# Designing a nanobody against a UPF0033 domain-containing protein

Target, a UPF0033 domain-containing protein from Euryarchaeota: MELKLKQIEDGVFELDVRGNACPFPQIYTELALKKIGDARLEIITDNPPSARDLPIVLKKRGYQVESEKEGDHWRIKIWK

Starting nanobody, numbered sequentially along its chain: EVQLVESGGGLVRAGGSLRLSCAASLRTFSPGILMRGWFRQDPGKEREFVAAIIILLESPSYPDSVKGRFTISKDNARNAVYLQMNNLKPEDTAVYYCAVILVNESTDKLYEYWGQGTQVTVSS

Predicted starting complex, target first:
């Protein structure tokens, strides 16, 4: 499957992982972070366990995290 | 190419424990590993995620159905991954598959490599 990663603003990328169950949202997040460097990332997931666990793991890795539910999915914003 | 060899499956009574092992071949091991983990599948059901080590995030991941009972670990010197399964229940009965997920860094395509599977049967 392809990485659905796109630039949405200068220095801000969006990663769409909807339709994926664990562990794939976490795997795609890892790949996106390797590719974007210091840029900000917004992750879109419809998987409740990922919406719960990704912020926890990313904060432990030193990221700032804001998460918001948007209808039937979550948007998880991260930056350093 | 990655080759995965599983061991440790078998029959155990409910409440018991098993430890599964998965060794990977170093000669075919490619850089770009994103995940090492375990999945399981009952006949007639979809494959279910069980445990993973997500390499960059450095944290194990588990679904709620096994969290607190199963523990994934790795031994880098032996290039092996283990699944410790405690307090086993009949619903844990399945074929357990070791898995590795790689990325081709030139194309960003993900590749999944699977072991042959090992049967775990939990009796009442």
């Amino acid at each position: 499957m392809e990485l659905k990663l796109k630039q949405i603003e200068d220095g801000v990328f969006e990663l769409d992982v909807r339709g994926n169950a664990c562990p794939f949202p976490q795997i795609y997040t890892e790949l996106a972070l390797k590719k974007i460097g210091d840029a900000r990332l917004e992750i879109i997931t419809d998987n409740p366990p990922s919406a719960r666990d990704l912020p926890i793991v990313l904060k432990k890795r030193g990221y700032q995290v804001e998460s918001e539910k948007e209808g039937d999915h979550w948007r998880i914003k991260i930056w350093k | 190419e990655v080759q995965l060899v599983e061991s440790g499956g078998g029959l155990v009574r409910a409440g018991g424990s098993l430890r599964l092992s998965c060794a990977a071949s170093l000669r075919t091991f490619s850089p770009g590993i994103l995940m090492r983990g375990w999945f399981r599948q009952d006949p007639g059901k979809e494959r279910e995620f069980v445990a993973a080590i997500i390499i960059l995030l450095e944290s194990p991941s588990y679904p709620d159905s096994v969290k607190g009972r199963f523990t994934i670990s790795k031994d880098n010197a032996r290039n092996a991954v283990y699944l410790q399964m405690n307090n086993l229940k009949p619903e844990d009965t399945a074929v357990y598959y070791c898995a590795v997920i790689l990325v081709n860094e030139s194309t960003d395509k993900l590749y999944e490599y699977w072991g042959q599977g090992t049967q775990v049967t939990v009796s009442s």

All structures and outcomes here were computed, and none was tested by experiment.

## p.Leu56Ile/p.Glu58Arg

Predicted affinity for this CDR2 mutant declined from the starting design, which was kept. Binder Glu58 had formed a salt bridge with target Arg61, whereas arginine made no steady contact. Binder position 56 also lost its backbone hydrogen bond to target Glu30. Either loss could have contributed.

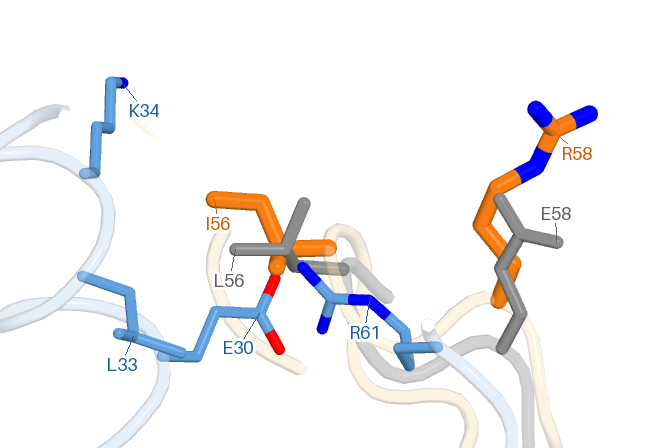
The p.Leu56Ile/p.Glu58Arg swaps near target Glu30 and Arg61, with old side chains gray, new ones orange and target residues blue. Throughout, dashed lines are the polar contacts of just the one model drawn; some don't hold up in repeat predictions, and the text doesn't count them.

## p.Ile54Tyr/p.Ser61Thr

With these CDR2 swaps, modelled binding moved upward, giving a new best design so far. Binder Ile54 had packed against target Gln26 and Glu30, and tyrosine extended this to Pro23 and Ile27. Binder residue 61 only grazed target Gln26 either way. The broad aromatic ring was the likelier cause, though it was not tested alone.

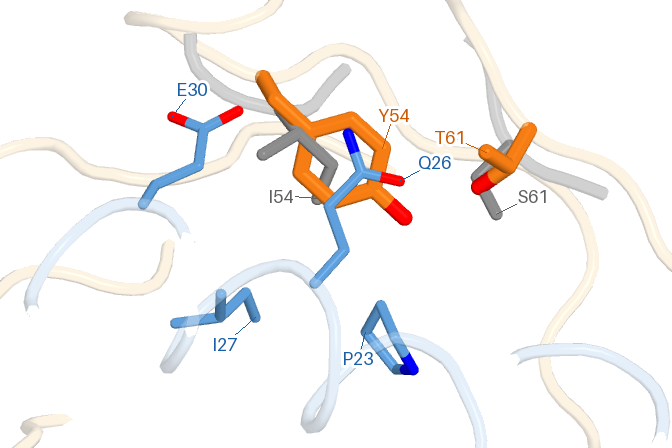
The p.Ile54Tyr/p.Ser61Thr swaps with target Pro23, Gln26, Ile27 and Glu30.

## p.Leu34Ala/p.Glu58Gln/p.Leu110Tyr

Predicted affinity went down sharply, and the mutant was dropped. In CDR1, alanine lost leucine's contact with target Ile27. In CDR3, Leu110 had rested on target Phe24, Ile27 and Tyr28, while tyrosine kept only Tyr28 and engaged Met1 and Glu2. Binder Gln58 packed against target Arg61. Uncovering the hydrophobic patch around target Ile27 probably outweighed the gains.

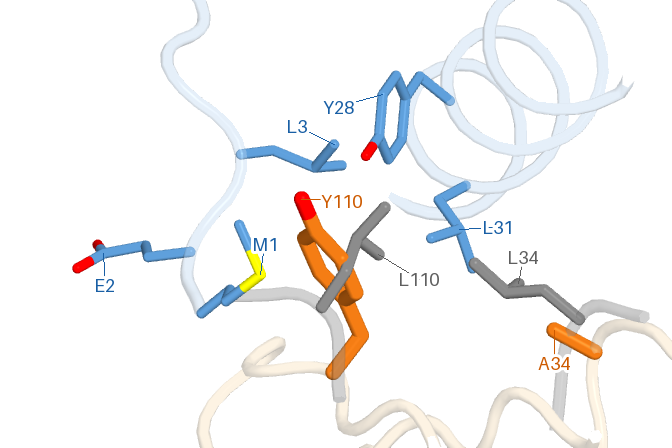
The p.Leu110Tyr/p.Leu34Ala swaps near target Met1, Glu2 and Tyr28, with the old binder laid onto the new pose.

## p.Leu57His/p.Ile101Lys/p.Glu105Gln

The computed effect on binding was strongly unfavorable, and this mutant was discarded with no reliable placement on the target. In CDR2, Leu57 had lain against target Gln26, Glu30, Val57, Leu58 and Arg61. In CDR3, Ile101 had covered target Phe24 and Ile27, and Glu105 had paired with target Lys34. Putting polar groups at hydrophobic contacts was plausibly costly, but no single swap could be blamed.

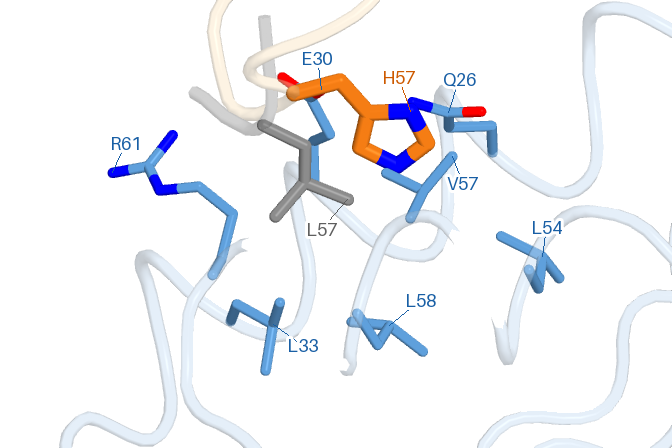
The p.Leu57His swap near target Glu30, Val57, Leu58 and Arg61, with the mutant laid onto the earlier design's pose.

## p.Ile55Ser/p.Glu58Arg/p.Tyr111Thr

Predicted affinity improved, and this mutant became the best design so far. The contacts did not explain why. Binder position 55 lost a backbone hydrogen bond to target Glu30, which Ser55 and Arg58 only brushed, and CDR3 position 111 had no steady contact before or after. Binder Glu58 had already lost its salt bridge, so replacing it may now have cost little.

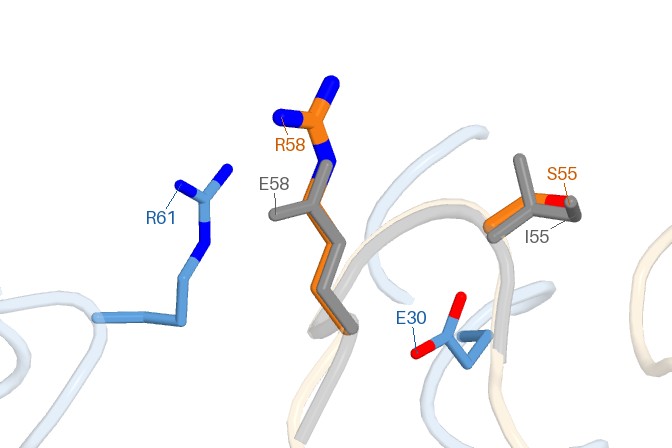
The p.Glu58Arg/p.Ile55Ser swaps with target Glu30 and Arg61.

## p.Ser55Asp/p.Thr61Glu/p.Leu110Lys

Modelled binding moved downward, and the swaps were not kept. Binder Lys110 touched target Met1 in place of Phe24, Ile27 and Tyr28, a nonpolar surface poorly suited to a charge. Binder Glu61 reached target Cys22, and Asp55 put an acid near target Glu30. As with tyrosine, losing leucine's fit at position 110 was a plausible cause.

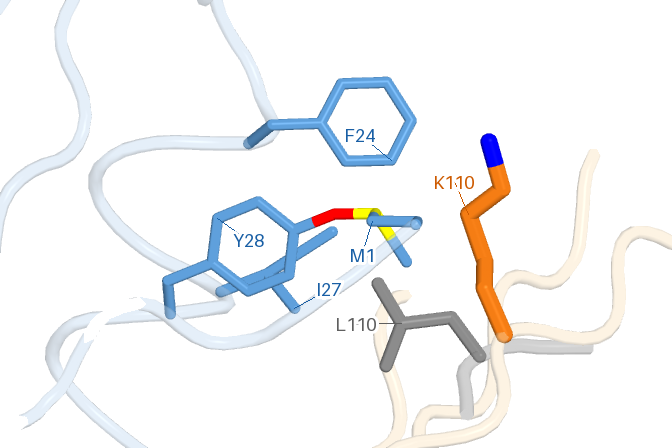
The p.Leu110Lys swap with target Met1, Phe24, Ile27 and Tyr28.

## p.Ser55Thr/p.Leu56Ile/p.Glu112Ile

Predicted affinity stayed about the same, so the best design so far stood. Binder Thr55 skimmed target Glu30 as serine had. Binder Ile56 kept both backbone hydrogen bonds while trading target Leu33 for Lys34. In CDR3, Ile112 packed against target Phe24, which glutamate had only grazed, without evident net benefit.

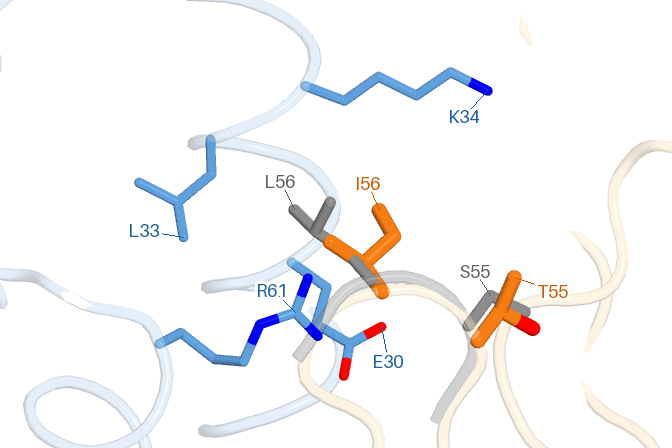
The p.Leu56Ile/p.Ser55Thr swaps with target Glu30, Leu33, Lys34 and Arg61.

## p.Asp108Gly

The computed effect of this CDR3 swap was unfavorable, and aspartate was retained. It had formed a salt bridge with target Lys35 and touched Leu3, whereas glycine merely brushed Leu31. Binder Leu34 also lost contact with target Ile27. The charge pair, or a less flexible loop, probably helped in this background.

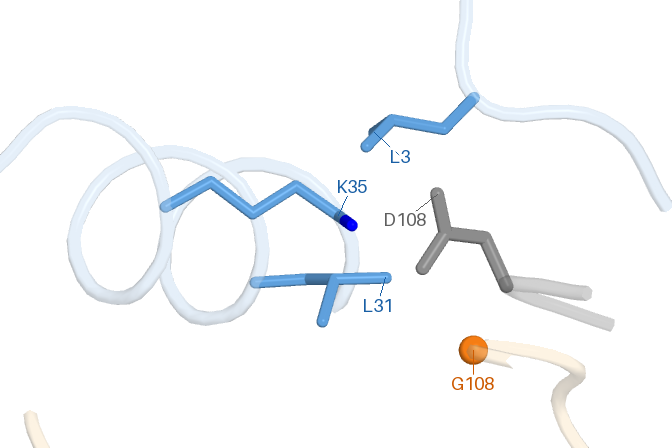
The p.Asp108Gly swap with target Leu3, Leu31 and Lys35.

## p.Tyr54Phe/p.Thr61Ser/p.Thr111Ser

Predicted affinity hardly departed from the best design so far, which remained. Binder Phe54 covered target Pro23, Gln26, Ile27 and Glu30 just as tyrosine had, suggesting that the ring mattered more than the hydroxyl. Binder position 61 stayed marginal, and 111 still made no steady contact.

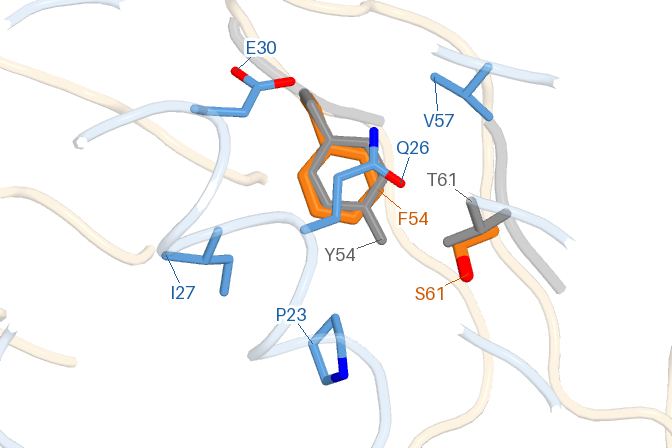
The p.Tyr54Phe/p.Thr61Ser swaps with target Pro23, Gln26, Ile27, Glu30 and Val57.

## p.Glu112Met

Modelled binding showed no clear movement, and the swap was set aside. Methionine settled against target Phe24, which glutamate had scarcely reached. A flexible nonpolar chain suits an aromatic ring, but this contact alone was apparently insufficient.

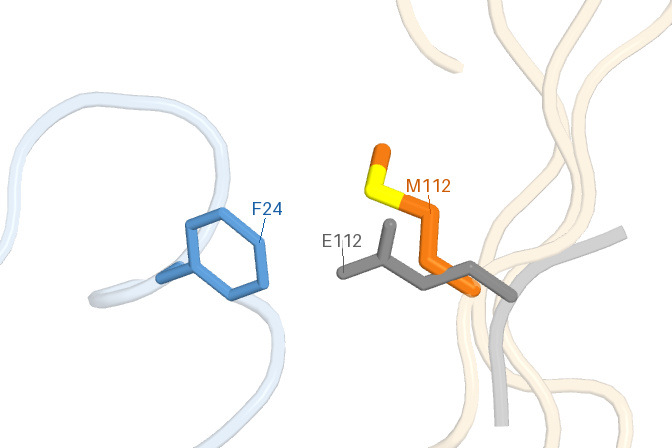
The p.Glu112Met swap with target Phe24.

## p.Gly32Glu/p.Pro60Thr/p.Glu112Met

Predicted affinity went up, and all three swaps were carried forward. Binder positions 32 (CDR1) and 60 (CDR2) had no steady contacts before or after, and Met112 only grazed target Phe24. Binder Ser59, however, gained a hydrogen bond to target Gln26. Removing the neighboring proline may have let the backbone adjust, though that swap was not isolated.

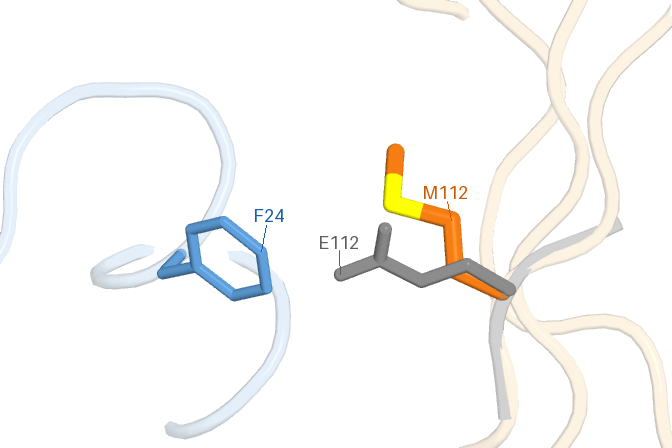
The p.Glu112Met swap beside target Phe24.

## p.Ile101Ala

The computed effect on binding was favorable, making this the best design so far. Binder Ile101 had packed against target Phe24 and Ile27, and alanine kept only Ile27. Binder Met112 now settled on target Phe24 and binder Arg58 on target Arg61, although binder Asp64 lost its salt bridge to target Arg52. The smaller side chain may have relieved crowding under CDR3.

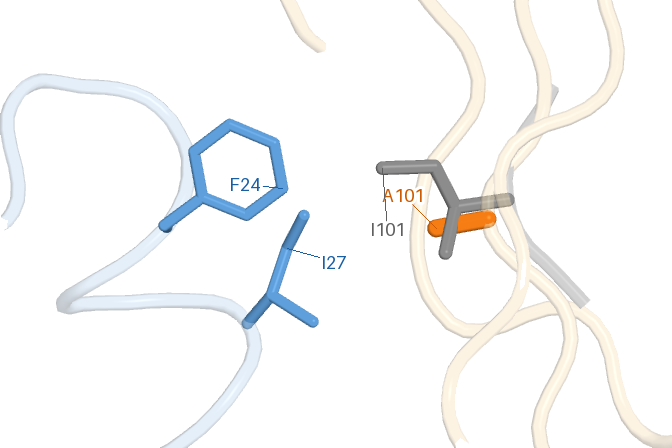
The p.Ile101Ala swap with target Phe24 and Ile27.

## p.Leu56Ile/p.Leu102Val/p.Lys109Gln

Predicted affinity was essentially unchanged, and the mutant was not adopted. Binder Ile56 held on to target Glu30 and shifted from Leu33 to Lys34, while binder Leu57 picked up target Leu33, perhaps compensating. CDR3 positions 102 and 109 made no steady contact in either form.

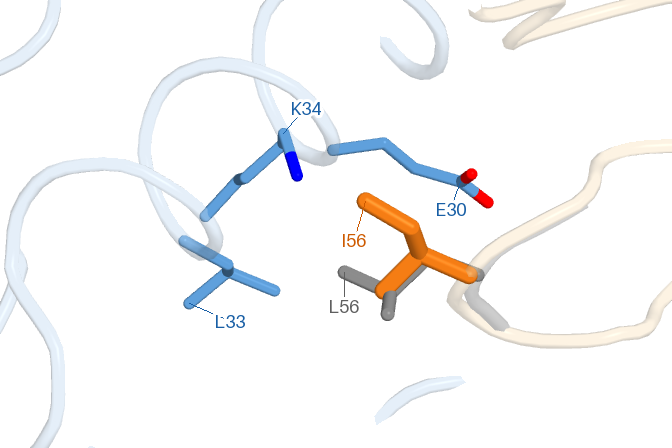
The p.Leu56Ile swap with target Glu30, Leu33 and Lys34.

## p.Ser55Asn/p.Leu57Gly

Modelled binding fell steeply, and the mutant was dropped. Binder Leu57 had packed against target Glu30, Val57, Leu58 and Arg61, with backbone hydrogen bonds to Glu30 and Arg61. Glycine kept only a faint touch on Arg61, while binder position 55 remained peripheral. The leucine had probably both filled this site and held the CDR2 backbone in place.

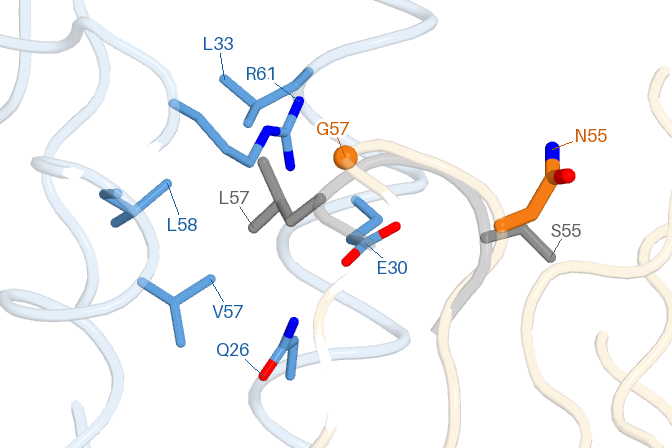
The p.Leu57Gly/p.Ser55Asn swaps with target Glu30, Val57, Leu58 and Arg61.

## p.Phe29Ser/p.Leu102Val/p.Asp108Gly

Predicted affinity stayed roughly level, and the best design so far stood. Binder positions 29 (CDR1) and 102 had no steady contacts before or after. Glycine at 108 again removed the salt bridge to target Lys35, this time without a clear penalty. The contacts did not show whether the accompanying swaps or the changed background made the difference.

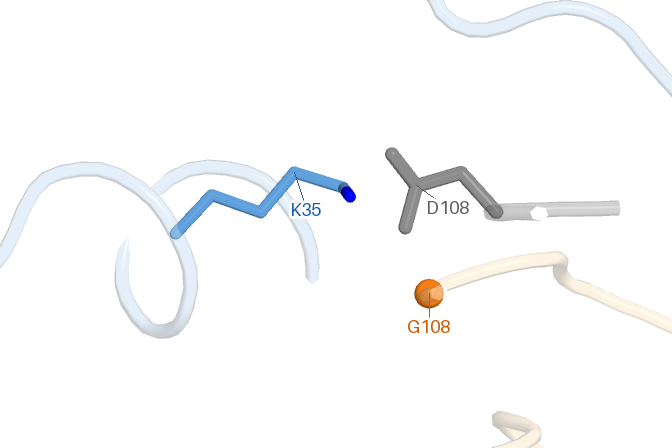
The p.Asp108Gly swap with target Lys35.

## p.Leu56Ile

The computed effect was negligible, and leucine stayed. Isoleucine again exchanged target Leu33 for Lys34 and preserved the backbone hydrogen bond to Glu30. A main-chain bond can survive a change of side chain, which may explain the tolerance.

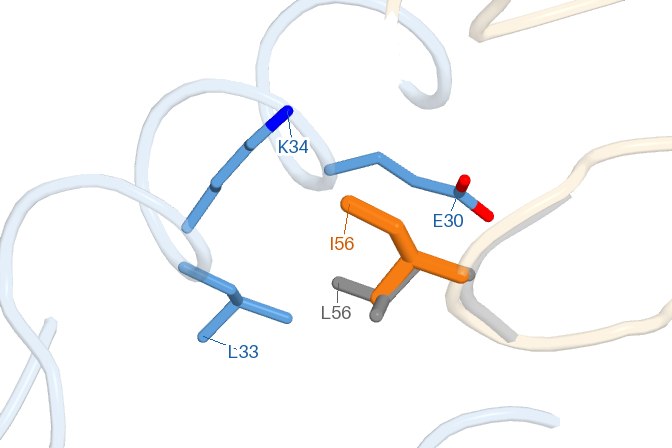
The p.Leu56Ile swap beside target Glu30, Leu33 and Lys34.

## p.Leu56Ile/p.Ser106Glu

Predicted affinity did not appreciably differ from the best design so far, which was retained. Binder Ile56 made the same trade of target Leu33 for Lys34. In CDR3, neither serine nor glutamate at 106 held a steady contact, so the added charge apparently found no partner.

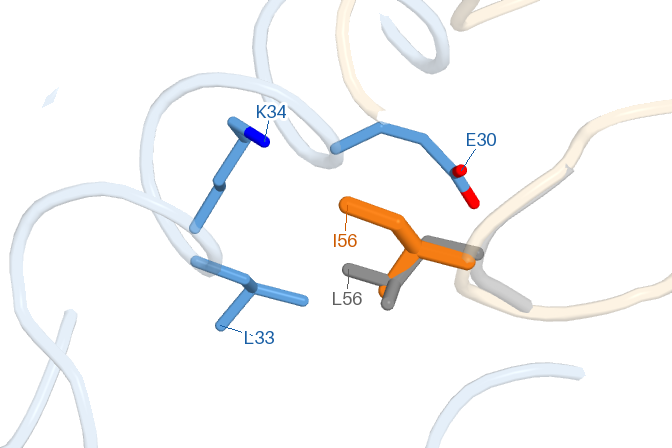
The p.Leu56Ile swap near target Glu30, Leu33 and Lys34.

## The overall best design

The p.Ile101Ala mutant finished best, with far better predicted binding than the start and a confidently modelled interface. It also carried p.Gly32Glu, p.Ile54Tyr, p.Ile55Ser, p.Glu58Arg, p.Pro60Thr, p.Ser61Thr, p.Tyr111Thr and p.Glu112Met. In its final model, binder Glu32 formed a salt bridge with target Lys34.

Final sequence: EVQLVESGGGLVRAGGSLRLSCAASLRTFSPEILMRGWFRQDPGKEREFVAAIYSLLRSTTYPDSVKGRFTISKDNARNAVYLQMNNLKPEDTAVYYCAVALVNESTDKLTMYWGQGTQVTVSS

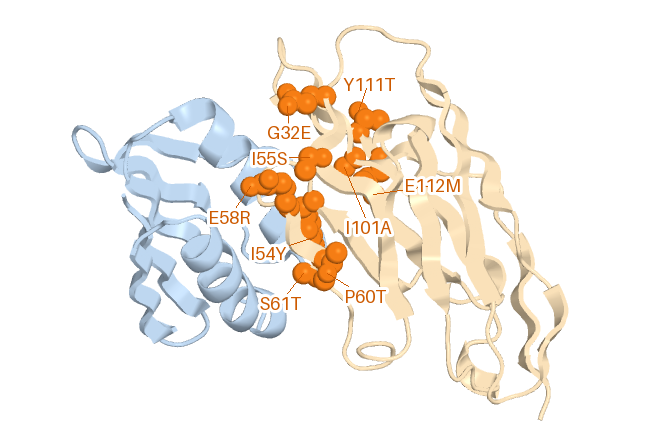
The whole final complex, with the target pale blue, the binder pale orange and side chains differing from the start as orange spheres.

## What the predictions favored

The predictions favored nonpolar cover for the target helix spanning Phe24 to Lys35. This meant an aromatic ring at binder 54 over target Pro23 and Ile27, leucines at binder 34 and 110 around target Ile27, and a small alanine at binder 101. Framework Phe39 and Phe49, never varied, lay against target Pro23.

In CDR2, they favored Leu57 against target Val57 and Leu58, with backbone hydrogen bonds to target Glu30 and Arg61. Binder position 56 accepted leucine or isoleucine. Acids at binder 32 and 108 complemented target Lys34 and Lys35, although the benefit of Asp108 depended on context.

The swaps to avoid, each seen only in combinations with weaker predicted binding, were glycine or histidine at binder 57, alanine at 34, lysine at 101, and lysine or tyrosine at 110.